# Recognition of a helical surface on FliS by a nanobody

The nanobody covers a largely helical surface of the flagellar protein FliS from Lactobacillaceae. Leucine, methionine and aromatic side chains offer nonpolar contact, while lysine and glutamate offer charged partners. Neighbouring loops complete the site.

Target sequence: MGYQEVNNSYLKNQVMGASPIRLVIMLYEGAIRSMKIAKAAIEKQDVVQAHTQLVKAQKIIAELKNSVNPEVDVTISQNLVNLYDFCNEQLFQANLQKDSSLVDSAINTMTELLDSWKQLEQKKD

Starting nanobody sequence: EVQLVESGGGVVQPGRSLRLSCAASGFTFSGYAMHWVRQAPGKGLEWIGNIFRDGDTNYNPSLKSLVTISRDDSTNTLYLQMNSLRAEDTAIYYCARLPYMLDSSGDGKSSWGKGTLVTVSS

Co-folded model of the target and the binder:
């Protein structure tokens, strides 16, 4: 199951209003921004900036994971949690190995999920 | 039940500072990142920033030099310090926690306060 399909199913079952969707979008954008800064820092061998920005992204993703309600549609909720865990593992390894390709893996995953949240926000207008 | 109550709003002159408070109850406050957002008259919501469980902060780049977010886990209180206020900072200010996605109660508002109005006027 692809992460865009998982996110679309999750969002259709959500009873969250437009304001909470906007906050989720802002967090995704913040995490992606930090990951892009970290990628550039790794490529410049700026290990302090890379570490700072990777940890910030991981904290944002952990907050997103903590907001998933495990008692609603266990399969869909678990898939979303698994995607967040995948991103955080990639970022952890990227930081440990200073490997910008692992950062790209997390950026791509979060960007696809972000697009799904933005589509849901647009439909609620 | 999650409750968030903002306070400290009012009318202030440009250039002054203001500190807003958010009293939290109904959940383990220390276990959550907390957010401030605002909505100016006739505008959409603008994210101000958040504070993580460990006290680290993340700010909207356009507001970064103007605001400071802090938390006191012993009193379940979130704070927003705003400096050098301008007329464009006039807004309703909300504290928020991310809601449970697919909340079976159907009430996403429980993760969002009713707001406190800040008016910056000469």
């Amino acid at each position: 199951m692809g992460y865009q399909e998982v996110n679309n199913s999750y969002l259709k079952n959500q009873v969250m209003g437009a304001s909470p969707i906007r906050l989720v979008i802002m967090l995704y954008e913040g995490a992606i921004r930090s990951m892009k800064i970290a990628k550039a820092a790794i490529e410049k061998q700026d290990v302090v900036q890379a570490h700072t920005q990777l940890v910030k992204a991981q904290k944002i993703i952990a907050e997103l994971k903590n907001s998933v309600n495990p008692e609603v549609d266990v399969t869909i909720s678990q898939n979303l949690v698994n995607l967040y865990d995948f991103c955080n593992e990639q970022l952890f390894q990227a930081n440990l190995q200073k490997d910008s390709s692992l950062v790209d893996s997390a950026i791509n995953t979060m960007t696809e999920l972000l697009d799904s949240w933005k589509q849901l926000e647009q439909k609620k207008d | 039940e999650v409750q968030l109550v903002e306070s400290g709003g009012g009318v202030v002159q440009p250039g002054r500072s203001l500190r807003l408070s958010c009293a939290a109850s109904g959940f383990t406050f220390s276990g959550y990142a907390m957010h401030w957002v605002r909505q100016a008259p006739g505008k959409g919501l603008e994210w101000i920033g958040n504070i993580f469980r460990d006290g680290d902060t993340n700010y909207n780049p356009s507001l970064k030099s103007l605001v400071t977010i802090s938390r006191d886990d012993s009193t379940n209180t979130l704070y927003l310090q705003m400096n050098s206020l301008r007329a464009e900072d006039t807004a309703i200010y909300y504290c928020a926690r991310l809601p449970y996605m697919l909340d079976s109660s159907g009430d996403g508002k429980s993760s969002w306060g009713k707001g406190t109005l800040v008016t910056v006027s000469s």

Residues are numbered sequentially along each chain, without an antibody numbering scheme. In the starting design, the binder's CDR1 meets target E63, CDR2 gathers around target K59, and CDR3 runs past target L23 and S67 to reach W117.

Nothing here is measured in a laboratory: the structures are predicted, and every outcome is a computed judgement of the interface. Each candidate mutates the incumbent, the best nanobody so far, and is compared with it.

## 1. Positions 97 and 102

The first candidate has two CDR3 mutations, R to Y at position 97 and L to F at position 102. The arginine has no lasting contact with FliS, while the leucine rests against target Y10, Q14 and V72.

The modelled interface improves greatly, and this candidate becomes the incumbent. In a shifted pose, binder F102 lies against target V72 and W117, and binder Y97 grazes target L23. Framework V37 also gains contact with target M26. The phenyl ring plausibly suits its nonpolar neighbours, but neither mutation can be credited alone.

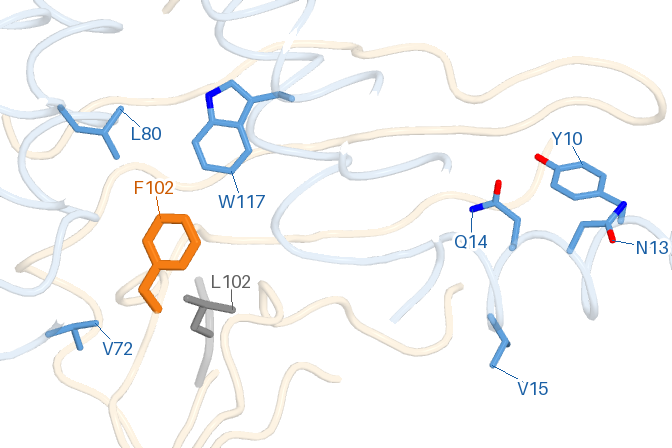
L to F at position 102, with the old side chain gray, the new one orange, and target residues including Y10, V72 and W117 blue. These views use one predicted model apiece and draw its polar contacts as dashes; only those that persist from model to model count as bonds in the text.

## 2. Position 52

In CDR2, F to Q at position 52 replaces a ring that lies against target K59 and I60.

The modelled interface deteriorates sharply, so the incumbent stays. Glutamine only brushes target K59, I60 and E63. A polar amide is probably a poor substitute for a flat ring covering isoleucine and the hydrocarbon stem of lysine.

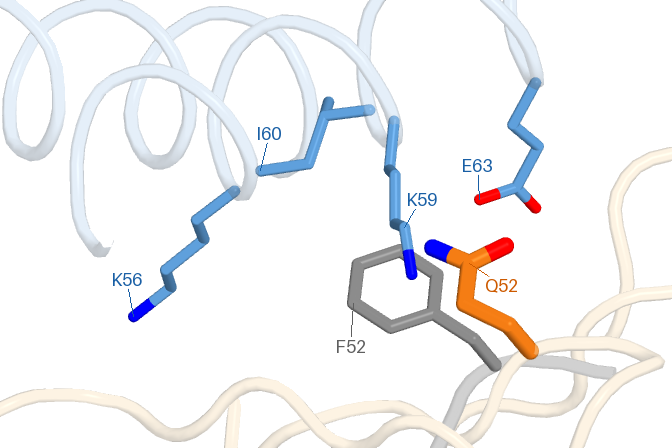
F to Q at position 52, beside target K56, K59, I60 and E63.

## 3. Positions 100 and 110

This candidate combines Y to F at position 100 with S to T at position 110, both in CDR3. The tyrosine contacts target S67, V68 and N69, and the serine lightly touches target S19, P20 and L23.

The pair is set aside because the modelled interface deteriorates. Phenylalanine keeps the tyrosine's partners, whereas threonine makes no persistent contact. The cost could lie in the missing tyrosine hydroxyl, the added branch at position 110, or both.

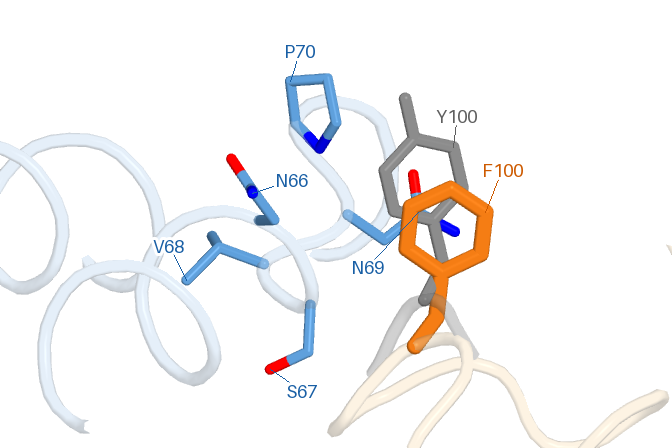
Y to F at position 100, with the target stretch from N66 to P70.

## 4. Position 109

The mutation K to I at position 109 exchanges a CDR3 lysine that leans on target P20.

Here the modelled interface deteriorates, and lysine is retained. Isoleucine has no steady partner. Binder Y100 also loses target S67 and V68, and binder M101 loses target V24, which suggests that the shorter, branched residue changes how the loop settles.

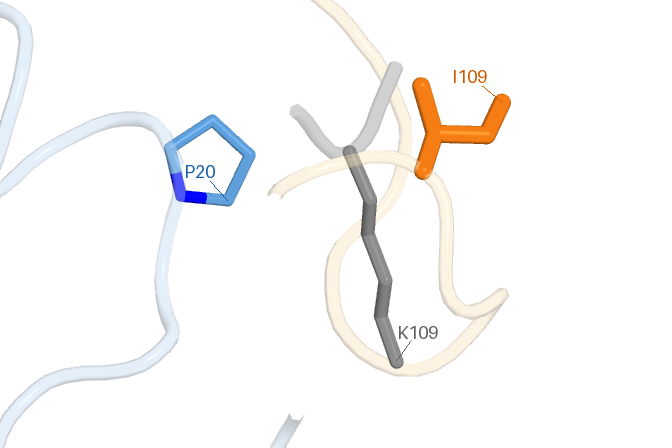
K to I at position 109, near target P20.

## 5. Position 99

The CDR3 mutation P to R at position 99 replaces a proline that only skims target S67.

The modelled interface improves, and R99 is carried forward. The arginine itself just grazes target N66 and S67. Binder F102 gains target L80, while binder N58 loses target K56 and binder Y100 loses target S67 and V68. These mixed changes do not clearly explain the gain.

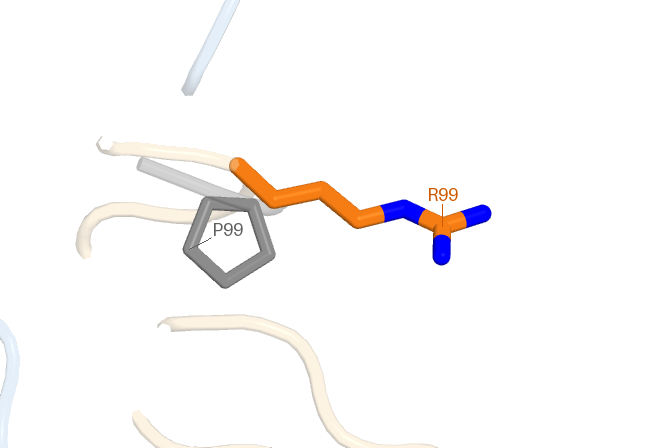
P to R at position 99, with no target residue close enough to be drawn.

## 6. Position 100

Next comes Y to I at position 100, where the incumbent's tyrosine rests on target N69.

A large deterioration of the modelled interface follows, leaving the incumbent in place. Isoleucine contacts target S67 instead, and the pose moves. Binder V37 parts from target M26, binder M101 parts from target L64, and the backbone of binder T57 loses its hydrogen bond to target K56. The aromatic ring may help to seat the whole nanobody.

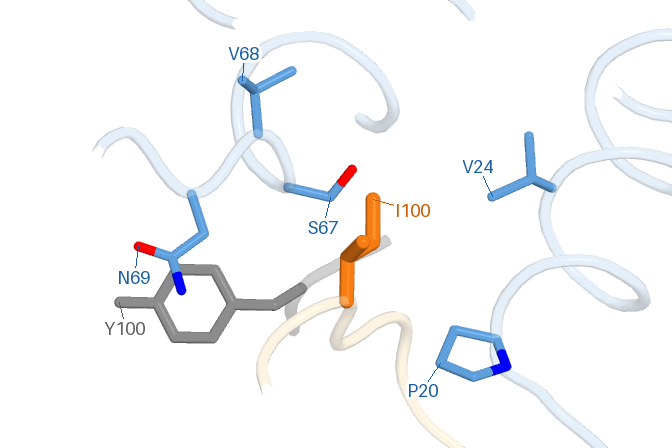
Y to I at position 100, with target P20, V24, S67, V68 and N69.

## 7. Position 99

With R to T at position 99, a short polar side chain replaces the arginine that brushes target N66 and S67.

The modelled interface deteriorates, so arginine remains. Threonine keeps only a faint contact with target S67. The position apparently asks for more than the absence of proline, although such sparse contacts do not reveal what.

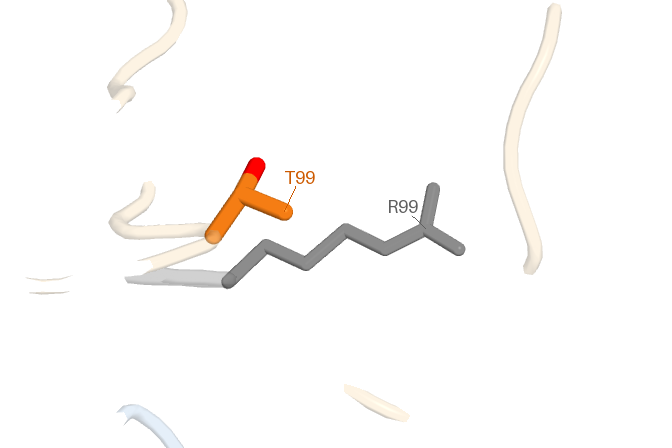
R to T at position 99, with no target residue near enough to show.

## 8. Positions 101 and 103

Two CDR3 mutations come together, M to Y at position 101 and D to Q at position 103. The methionine sits among target L64, S67, V68, Y84 and W117, with a backbone-to-backbone hydrogen bond to S67. The aspartate grazes target P20.

Together they make the modelled interface deteriorate markedly, and neither is kept. Tyrosine hydrogen-bonds to target Y84 and the backbone of target L64, but the bond to S67 disappears. Glutamine skims target V72. The bulky ring may displace the loop's backbone, though the second mutation could also contribute.

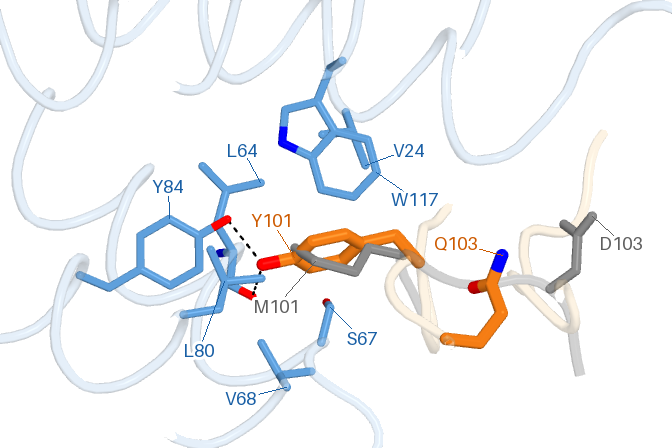
M to Y at position 101 and D to Q at position 103, with target residues including L64, S67, Y84 and W117.

## 9. Positions 33 and 100

This candidate pairs A to S at position 33, in CDR1, with Y to I at position 100. The alanine contacts target E63, and the tyrosine contacts target N69.

The modelled interface deteriorates steeply, and the incumbent stands. Serine hydrogen-bonds to target E63, and isoleucine stays against target N69. Isoleucine alone causes a large decline in candidate 6, so it is the likelier cause, and the serine's own effect remains unknown.

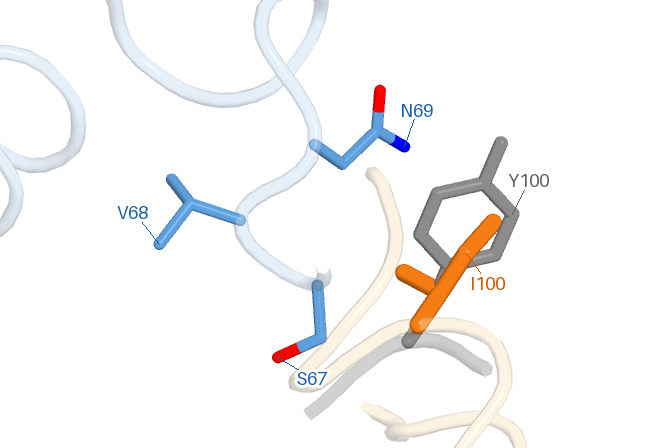
Y to I at position 100, alongside target S67, V68 and N69.

## 10. Position 52

The mutation F to Q at position 52 now enters a nanobody carrying R99. The phenylalanine still covers target K59 and I60.

Again the modelled interface deteriorates greatly, and the ring is kept. Glutamine holds only target K59. Nearby, binder N50 gains a hydrogen bond to target E63 and binder N58 reaches target I60, but these additions seem unable to replace the aromatic surface.

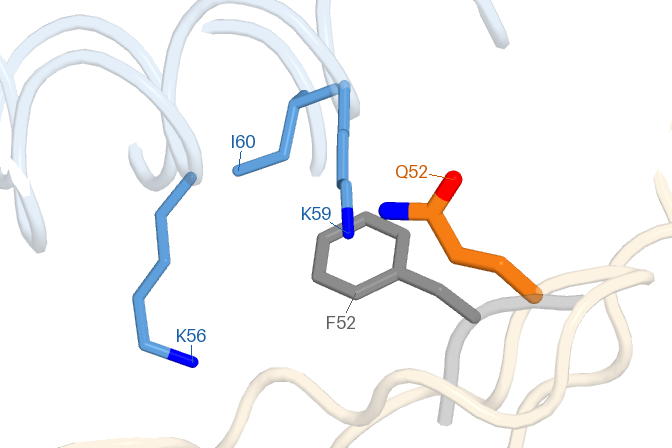
F to Q at position 52, with target K56, K59 and I60.

## 11. Position 33

In CDR1, A to N at position 33 enlarges the small side chain that touches target E63.

The modelled interface improves, making this candidate the incumbent. Asparagine keeps that contact and adds a hydrogen bond to the glutamate, probably because its amide is a suitable donor for a carboxylate. As the pose adjusts, binder F52 and N58 meet target K56, and framework W112 hydrogen-bonds to the backbone of target S19.

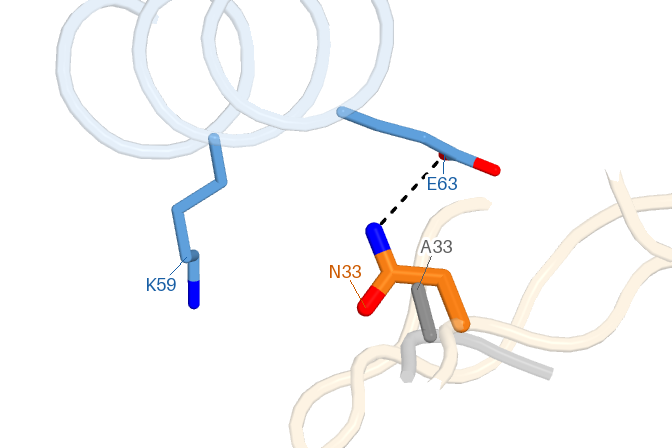
A to N at position 33, next to target K59 and E63.

## 12. Positions 96 and 98

At the start of CDR3, A to V at position 96 accompanies L to V at position 98. The alanine brushes target L23, while the leucine nestles against target L23, V24 and S67.

The deterioration of the modelled interface is large, and both mutations are dropped. Each valine merely grazes target L23. The pose shifts, separating binder H35, V37 and L45 from target L23, M26 and R22, respectively. Losing leucine's reach is a plausible cause, but it cannot be separated from the added bulk at position 96.

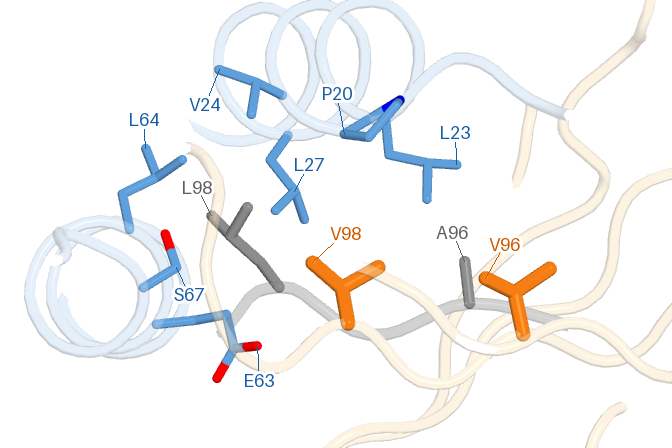
L to V at position 98 and A to V at position 96, with target residues including L23, V24 and S67.

## 13. Position 101

The mutation M to L at position 101 puts a branched chain where methionine contacts target L64, S67, V68, Y84 and W117.

The modelled interface deteriorates, and methionine stays. In an altered pose, leucine keeps the backbone bond to target S67 but lies against only V24 and W117. Hydrophobicity alone appears insufficient, and methionine's flexible, unbranched shape may fit better.

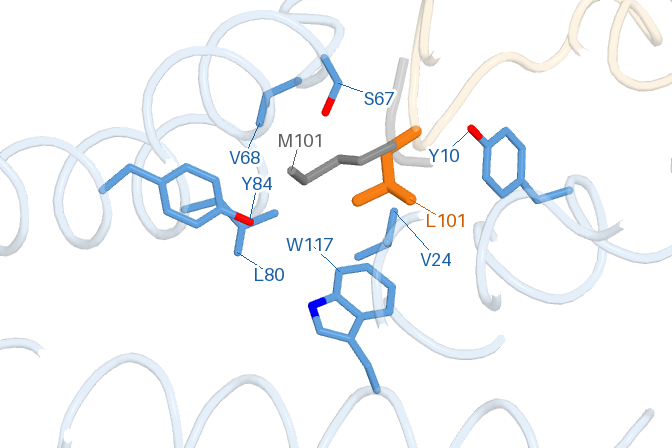
M to L at position 101, among target residues including V24, S67, Y84 and W117.

## 14. Position 101

With M to E at position 101, a charged side chain takes the methionine's place between target L64, Y84 and W117.

The incumbent holds, since the modelled interface deteriorates. Although the pose moves, glutamate preserves most contacts and the backbone bond, and it adds a hydrogen bond to target Y84. That bond probably does not repay the cost of placing a carboxylate in largely nonpolar surroundings.

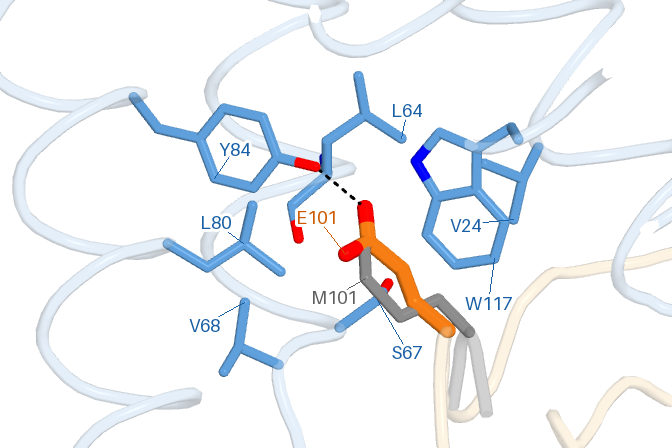
M to E at position 101, with target residues including L64, S67, Y84 and W117.

## 15. Position 101

The mutation M to G at position 101 removes the side chain that reaches target L64, V68, Y84 and W117.

The modelled interface deteriorates, and glycine is not adopted. Only the backbone bond to target S67 survives at this position. The pose shifts, binder F102 loses target V72 and L80, and binder W112 loses target L23. Methionine thus seems to support its neighbours as well as fill its own pocket.

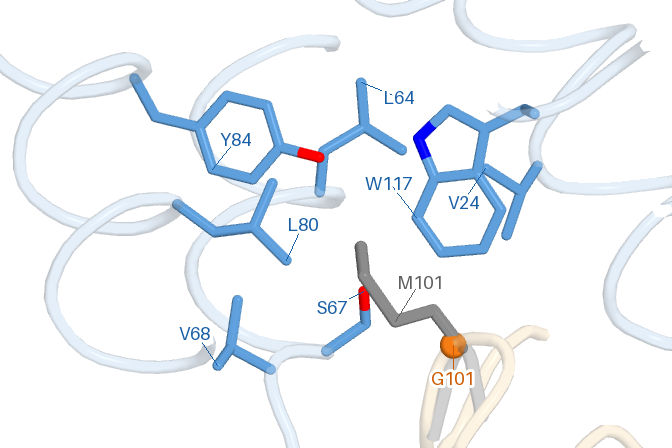
M to G at position 101, with target residues including L64, V68, Y84 and W117.

## What FliS asks of a binder

Candidate 11 ranks highest in the series. It carries N33, Y97, R99 and F102, and its interface is confidently predicted and greatly improved over that of the starting design.

Final nanobody sequence: EVQLVESGGGVVQPGRSLRLSCAASGFTFSGYNMHWVRQAPGKGLEWIGNIFRDGDTNYNPSLKSLVTISRDDSTNTLYLQMNSLRAEDTAIYYCAYLRYMFDSSGDGKSSWGKGTLVTVSS

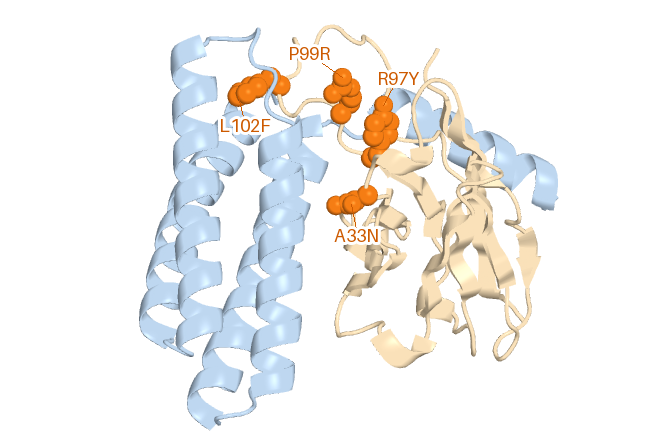
The final complex, with the target pale blue, the binder pale orange, and side chains that differ from the start as orange spheres.

The predictions favor a nonpolar CDR3 core with well-matched shapes. Binder L98 covers target L23 and V24, and binder M101 reaches target L64, Y84 and W117 while its backbone pairs with S67. Tyrosine is preferred at position 100, beside target N69. Binder F102, favored together with Y97, meets target V72, I76, L80 and W117. Arginine at position 99 and lysine at position 109 outrank the alternatives tried, despite little direct contact.

Around this core, the predictions favor an amide at binder position 33 for target E63 and an aromatic ring at position 52 for target K59 and I60. Binder D54 and D56 form salt bridges with target K59, and framework V37, L45 and W47 cover target M26, although no candidate tests these positions.

The changes to avoid, by the same predictions, are glutamine at position 52, isoleucine at 100 or 109, and a branched, charged or absent side chain at 101. Tyrosine at 101 and valine at 98 are also suspect, but appear only in paired mutations. An added hydrogen bond is favored at position 33, where existing contact is preserved, but it is not expected to make up for a poor fit in the nonpolar core.